The target was a bacterial DinB family protein.

Target sequence: MQTISASINPTFKTLIDELRDTCLETVKLINQMEIEHLTEDQMEEILGELSVSVMHLQMHAGFVKEEIDKED

Starting antibody Fv (its residues prefixed H: or L: and numbered sequentially along each chain, with target residues unprefixed): VH: QVQLQESGPELVKPGASVKISCKASGYDFTSSYLSWVKQSNGKSLEWIGIIQFLSDSANYNQKFKGKATLTVDQASSTAYMQLNSLTSEDSAVYYCVRDEDLLEYLDYWGQGTTLTVSS VL: DIVLTQSPSSIYASLGERVTLTCKASQDIRKYVNWFQQKPGKSPKTLIYRTSNLFDGVPSRFSGGGSGQDYSLTISSLEFEDIGIYYCLQTYSDPPTFGGGTRLEIK

Predicted complex (target, then binder):
């Protein structure tokens, strides 16, 4: 039986990096919603970006979970 | 040059399954996605799902869950779509499409695979 | 699902004419609109992403615009190679959805 490296495999690392980036973008957009004196147009733009960011987050979370579930 | 080469036309009976292939070449697959699109009656387009080439992980349009299964063979740079329990409503042209940034840049389309389901 | 309505279903126009194709969404899609061209007998080709950005190699006679629920693709001077079907796609909401297409013919 061959010892498996403790490091994260390259595929999983890529998926985790993509998930992290999406999480950071989502948090950034949430923080932008809290800025004082936003115009109605500015708030609508932030919500639009947030809606897409959340959709991407859902997909990336799914990819990561499936990769985790492949481990025996 | 980016190329997406799909498998040839299929003529199948109702109730059967079919597996369509899409061989990718000419680009780096590590951060790339592949979408599948159904074109019915030479006109109506529907998004089926998206698969991440590196991870073999897919996200589906709920309409096609159970109908379609998306996979990849990384070694051959080939994506597959299996369609199950075929009916005449599954008769269509099926495209694979490269997606550079998760539904942002659907930039290169395969030539299409014609599926005919006949009784 | 977000419905994209492209009307009319067919446009007949003369060479050199300015042609505008429309895409109306059932809700605000925040400029997440792509446009594709499908020439007769060919697979679709991407023209425009995010409402107004031309893909590399797309002729400058094509332009896109709009906001909210109302989007358009304009061909400033129609050429005979432009015949085909044009589709819009929204990527704002899962699942992404296509319009029904507008067929462009030369008189």
């Amino acid at each position: 039986m061959q010892t498996i490296s403790a490091s994260i495999n390259p595929t999983f690392k890529t998926l985790i990096d993509e998930l992290r980036d999406t999480c950071l973008e989502t948090v950034k957009l949430i923080n932008q919603m809290e800025i004082e004196h936003l115009t109605e147009d500015q708030m609508e733009e932030i919500l639009g970006e947030l809606s897409v960011s959340v959709m991407h987050l859902q997909m990336h979370a799914g990819f990561v979970k499936e990769e985790i579930d492949k481990e025996d | 040059q980016v190329q997406l080469q799909e498998s040839g036309p299929e003529l199948v009976k109702p109730g059967a399954s079919v597996k369509i292939s899409c061989k990718a070449s000419g680009y780096d697959f590590t951060s790339s996605y592949l979408s599948w699109v159904k074109q019915s009656n030479g006109k109506s387009l529907e998004w089926i799902g998206i698969i991440q080439f590196l991870s073999d992980s897919a996200n589906y349009n709920q309409k096609f869950k159970g109908k379609a299964t998306l996979t990849v063979d990384q070694a051959s740079s080939t994506a597959y779509m299996q369609l199950n329990s075929l009916t005449s409503e599954d008769s269509a042209v099926y495209y694979c499409v490269r997606d550079e940034d998760l539904l942002e840049y659907l930039d290169y389309w395969g030539q299409g695979t014609t599926l005919t389901v006949s009784s | 699902d977000i419905v994209l309505t492209q009307s009319p279903s067919s446009i007949y126009a003369s060479l050199g004419e300015r042609v505008t194709l429309t895409c109306k969404a059932s809700q605000d899609i925040r400029k997440y609109v792509n446009w594709f061209q499908q020439k007769p007998g060919k697979s679709p080709k991407t023209l425009i992403y995010r409402t107004s950005n031309l893909f590399d190699g797309v002729p400058s006679r094509f332009s896109g615009g709009g906001s909210g629920q109302d989007y358009s693709l304009t061909i400033s001077s129609l050429e005979f190679e432009d015949i085909g079907i044009y589709y819009c796609l929204q990527t704002y909401s899962d699942p992404p959805t296509f319009g029904g297409g507008t067929r462009l013919e030369i008189k």

All structures were computed, and every gain, loss or tie in binding was a prediction, never a measurement.

Changing N to F at position H:59, in CDR-H2, left the predicted hold on the target as it was. The asparagine had rested against M59. A ring could in principle suit a methionine, but this variant could not be placed reliably, so its contacts were unknown. The starting sequence remained the working design.

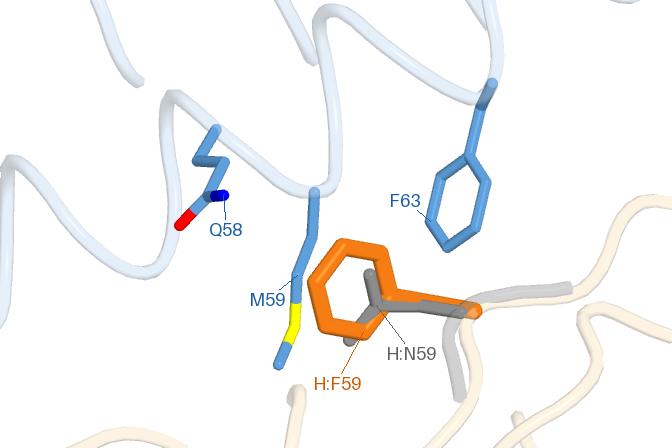
N to F at H:59 near Q58, M59 and F63, with the old side chain gray, the new one orange and target residues blue. Each close-up shows one of several predicted models, with close polar atoms joined by dashes; the text goes by what most predictions agree on, which may be fewer bonds.

The variant with D to Y at H:56 and Y to V at L:92 looked like neither a better nor a worse binder in the prediction. H:D56 had only grazed E66 and K70, whereas L:Y92 in CDR-L3 had covered G48, S51 and V52. Valine offers less surface, but without a trustworthy pose the tie went unexplained. Neither change was kept.

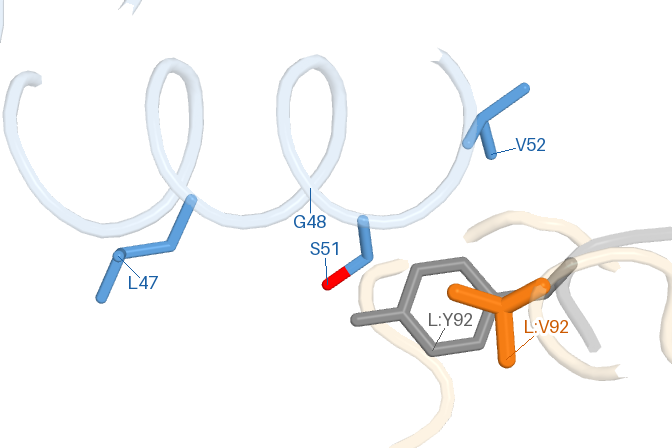
Y to V at L:92, with L47, G48, S51 and V52.

When Y to Q at H:33 and R to L at L:50 were introduced, predicted binding declined. H:Y33 in CDR-H1 had hydrogen-bonded to E18 and leaned on F63, and L:R50 in CDR-L2 had formed a salt bridge with E49. Glutamine lacks the ring and leucine the charge, so either loss could have mattered. The pose was uncertain, and both were dropped.

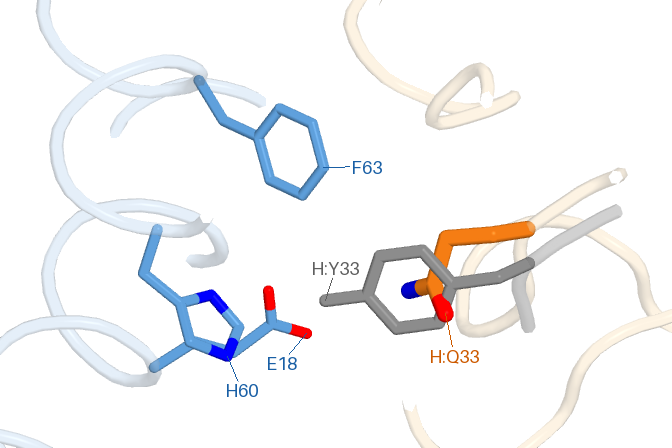
Y to Q at H:33, with E18, H60 and F63.

S to T at H:31 left the modelled grip unchanged and was not adopted. The serine had brushed E18, and the threonine made no consistent contact, as might be expected at the rim of a site. Elsewhere, H:Q52 gained a hydrogen bond to E18 and H:L103 met M59, to no net benefit.

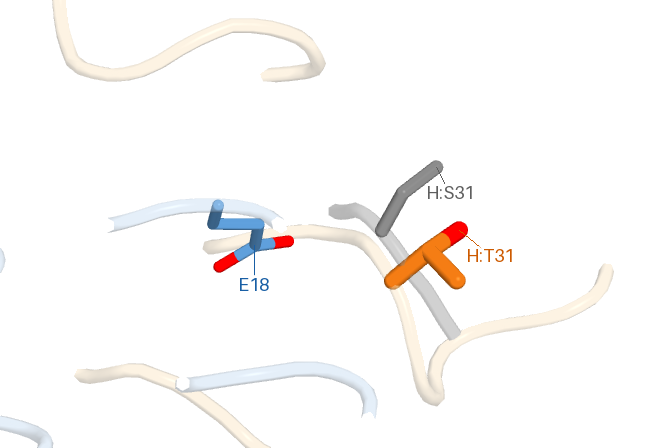
S to T at H:31, with E18.

The variant with T to I at L:91 was predicted to bind about as well as the working design. Both side chains only skimmed M55, so trading a hydroxyl for more hydrocarbon gave the target little new to touch. Threonine stayed.

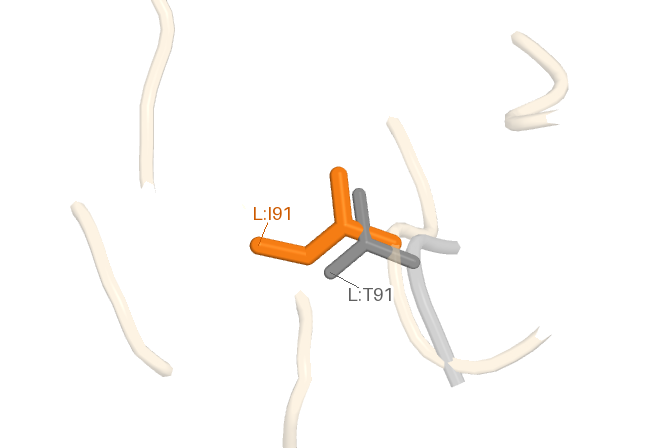
T to I at L:91, with no target residue close enough to draw.

With N to I at H:59, computed binding held steady. Isoleucine kept the contact with M59 and reached F63, while H:L103 also settled against M59. Those hydrophobic pairings looked sensible but brought no advantage, and the change was set aside.

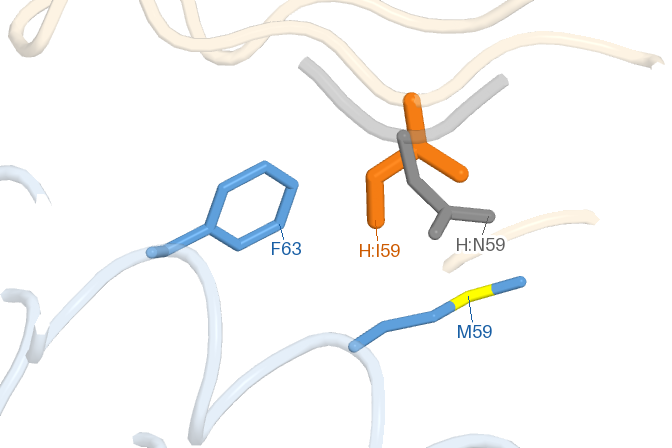
N to I at H:59, with M59 and F63.

T to L at L:91 tightened the predicted hold and was carried forward. Where threonine had skimmed M55, leucine skimmed both V52 and M55, and L:D94 and H:L103 came against M59. Since isoleucine had not helped, hydrophobicity alone was an unlikely reason. Leucine branches farther from the backbone and may have seated the neighboring loops better, though such light contacts could not establish that.

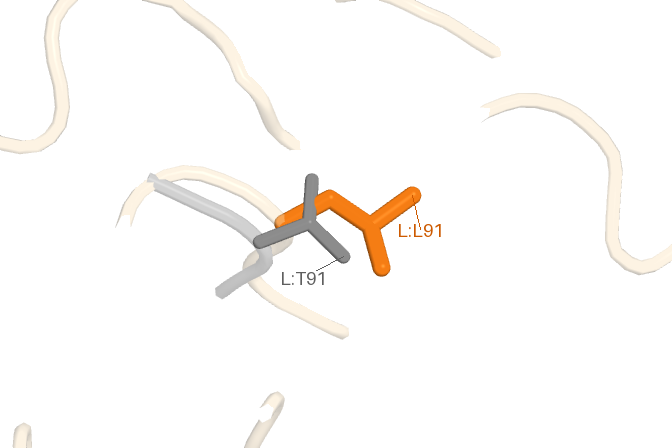
T to L at L:91, with no target residue within drawing range.

The variant with L to H at H:102 looked like a far worse binder in the model and was discarded. This CDR-H3 leucine had nestled against H56, M59 and H60 while its backbone hydrogen-bonded to H56. No dependable pose emerged with histidine. A flat, polar ring was probably a poor substitute for an aliphatic side chain in that spot.

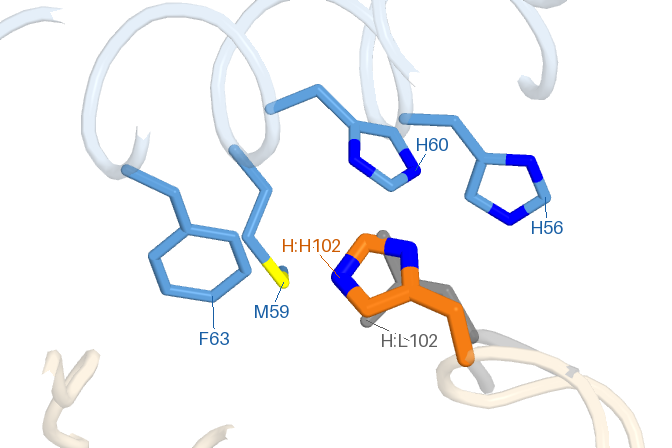
L to H at H:102, with H56, M59, H60 and F63.

When Y to F at L:32 was introduced, predicted binding improved, and the change joined the working design. The CDR-L1 tyrosine had hydrogen-bonded to E49 at the start, but by now it only packed against V52. Phenylalanine lay across G48, E49 and V52, although L:Y92 lost touch with G48. Shedding an idle hydroxyl may have let the ring sit closer.

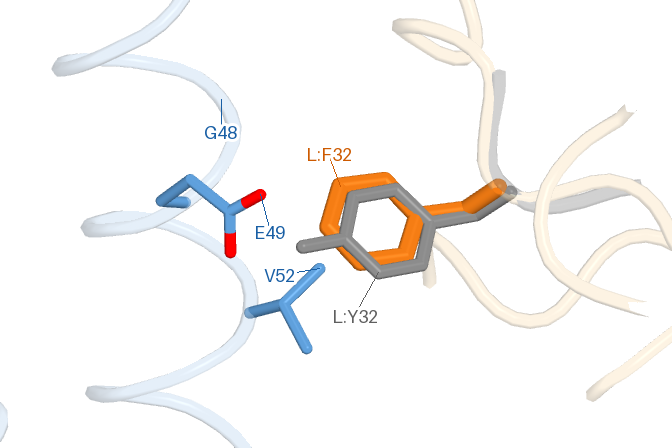
Y to F at L:32, with G48, E49 and V52.

R to T at L:30 strengthened the modelled hold and was also kept. Arginine had hydrogen-bonded to the backbone of E44 and touched G48. Threonine gave up that bond but packed against E45 and G48, and L:Y92 regained G48. Glycine leaves a helix surface open to close approach, so a compact neighbor may have been worth more than a long positive one, even among glutamates.

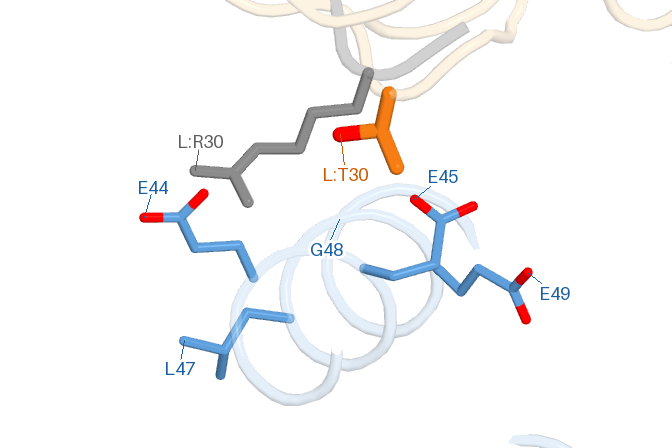
R to T at L:30, with E44, E45, L47, G48 and E49.

The variant with E to T at H:104 and Y to F at L:92 looked like a better binder by prediction, and both changes were retained. H:E104 had pressed against H56, which threonine scarcely reached. L:F92 still covered G48, S51 and V52 but lacked the tyrosine's hydrogen bond to S51. No added contact explained the gain. Removing a negative charge near an acidic target might have helped, but this variant could not separate the two changes.

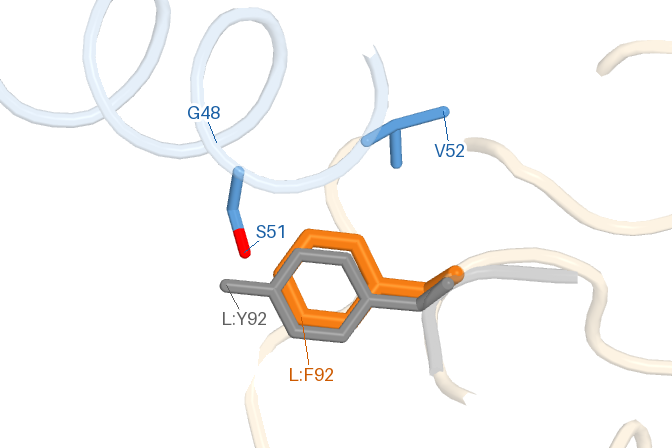
Y to F at L:92, with G48, S51 and V52.

On reverting F to Y at L:32, predicted binding held steady. Phenylalanine had touched E49 and V52, tyrosine touched only V52, and H:L54 slipped off T11. L:F32 stayed, but the tie suggested that its earlier advantage was modest or depended on the surrounding residues.

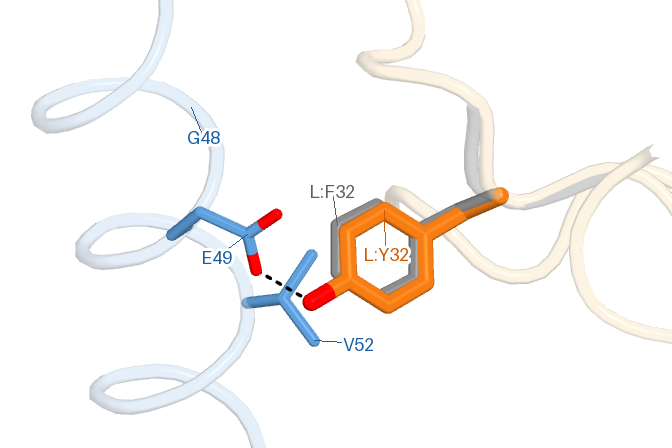
F to Y at L:32, with G48, E49 and V52.

S to E at H:55 together with T to V at L:30 left the predicted hold much looser, and both were rejected. H:S55 had packed on L15 with a backbone hydrogen bond to K70. Glutamate kept L15 and formed a salt bridge with K70, but also pressed against the like-charged E67. H:S57 traded its hydrogen bond to E66 for simple packing, and H:Q52 left F63. Since L:V30 preserved the contacts with E45 and G48, repulsion at H:55 was the likelier cause, though it was not tested alone.

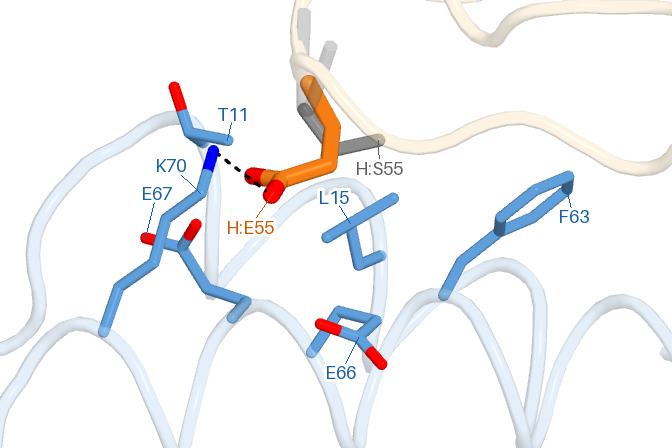
S to E at H:55, with T11, L15, F63, E66, E67 and K70.

The variant reverting F to Y at L:92 looked neither better nor worse in the calculation, so phenylalanine remained. Either ring covered G48, S51 and V52. Tyrosine restored the hydrogen bond to S51, while H:Q52 lost F63. The hydroxyl thus seemed optional, which pointed to H:T104 as the more probable source of the earlier paired gain.

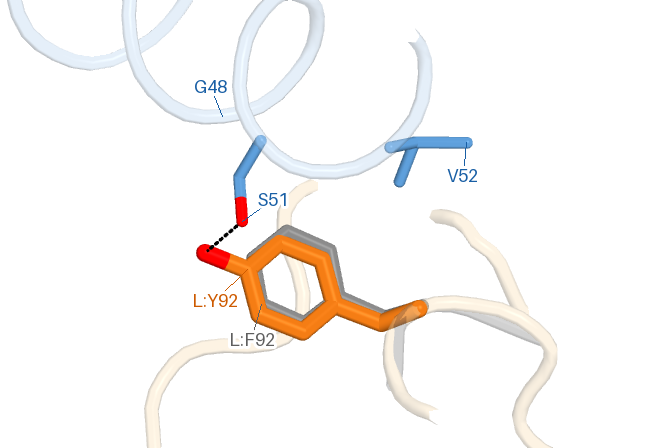
F to Y at L:92, with G48, S51 and V52.

When L to P at H:54 and F to G at L:32 were introduced, predicted binding fell sharply, and neither was kept. H:L54 had rested on T11 and T14, and L:F32 on E49 and V52. Proline could have distorted CDR-H2, and glycine removed the ring entirely. With no credible pose, the loss could not be divided between them.

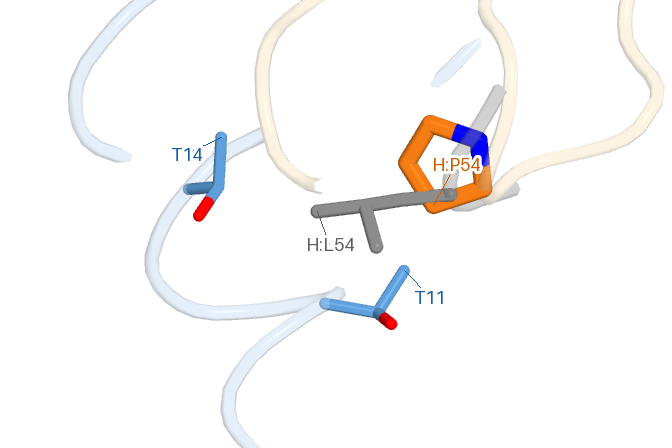
L to P at H:54, with T11 and T14.

L to F at H:102 with F to Y at L:92 loosened the computed hold, so the working design stood. H:F102 touched H56, M59, H60 and F63, as leucine now did, but lost the backbone hydrogen bond to H56. H:S55 also lost its bond to K70 and H:Q52 left F63, though H:Y33 gained packing on E18. L:Y92 kept the same packing partners and had been neutral alone, which implicated H:F102. As with histidine, a rigid ring seemed to fit less well than leucine.

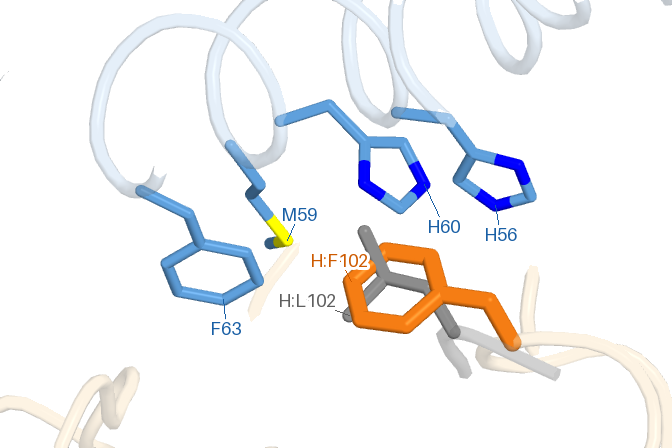
L to F at H:102, with H56, M59, H60 and F63.

The variant with F to H at L:92 and D to M at L:94 looked like a much poorer binder in the prediction and was dropped. Histidine kept V52 but lost G48 and S51. Methionine kept M55 but lost the aspartate's contact with M59, despite being more hydrophobic. CDR-L3 appeared to lose coverage of the helix, and either change could have been responsible.

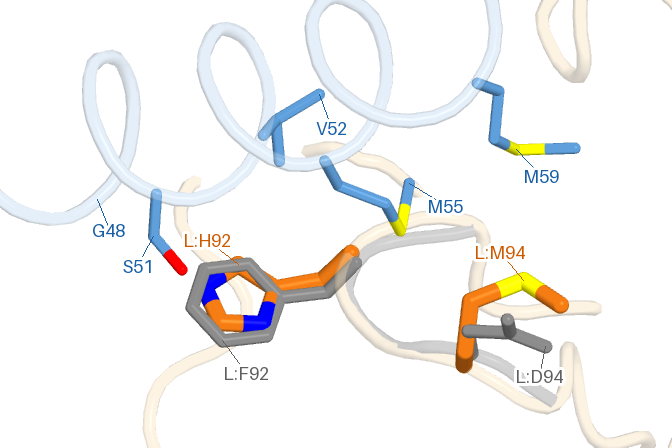
F to H at L:92 and D to M at L:94, with G48, S51, V52, M55 and M59.

With S to A at H:55, expected binding held steady, and serine stayed. Alanine preserved both the packing on L15 and the hydrogen bond to K70. That bond came from the backbone, so it needed no side-chain hydroxyl.

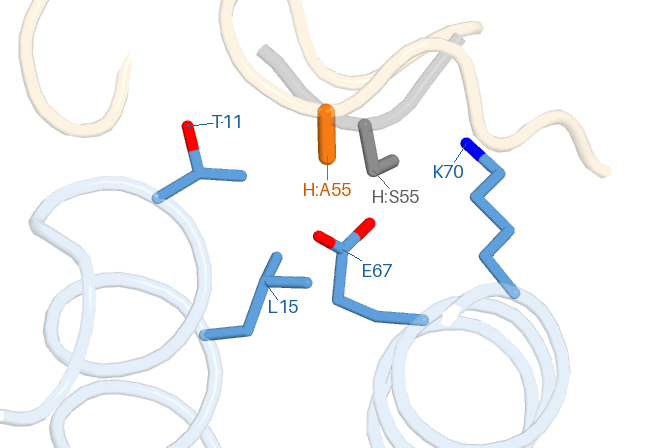
S to A at H:55, with T11, L15, E67 and K70.

The best design overall carried H:T104, L:T30, L:F32, L:L91 and L:F92. It was predicted to bind far better than the start, with a confidently modelled interface.

Final sequence: VH: QVQLQESGPELVKPGASVKISCKASGYDFTSSYLSWVKQSNGKSLEWIGIIQFLSDSANYNQKFKGKATLTVDQASSTAYMQLNSLTSEDSAVYYCVRDEDLLTYLDYWGQGTTLTVSS VL: DIVLTQSPSSIYASLGERVTLTCKASQDITKFVNWFQQKPGKSPKTLIYRTSNLFDGVPSRFSGGGSGQDYSLTISSLEFEDIGIYYCLQLFSDPPTFGGGTRLEIK

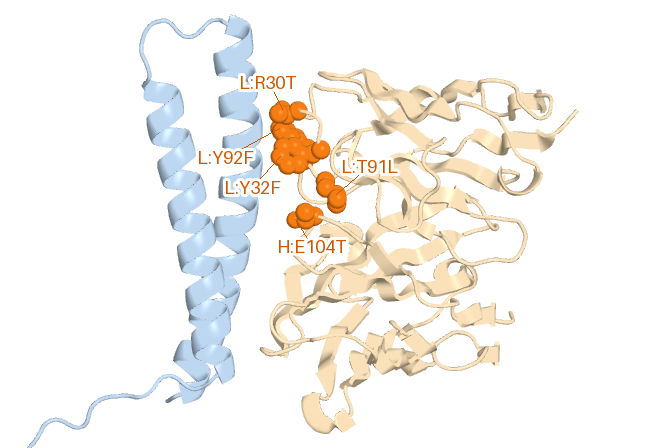
The final complex, with the target pale blue, the binder pale orange and the side chains that differ from the start as orange spheres.

For this target, the predictions favored close packing along its helices. Leucine at H:102 fitted H56, M59, H60 and F63 better than either ring tried. Around G48 and V52, they favored compact threonine at L:30, phenylalanine or tyrosine at L:32 and L:92, and leucine behind them at L:91, although valine at L:92 had tied in one uncertain pairing. Small serine or alanine suited H:55, and threonine appeared preferable to glutamate at H:104.

The predictions also favored keeping H:Y33 on E18 and F63, H:L54 on T11 and T14, L:R50 paired with E49, and L:D94 against M55 and M59, though each was only replaced alongside another change. Extra hydrophobic bulk at H:59 offered nothing. They argued against rings at H:102 and, less directly, against a negative charge beside E67, histidine at L:92, and proline or glycine in place of the packing residues at H:54 and L:32.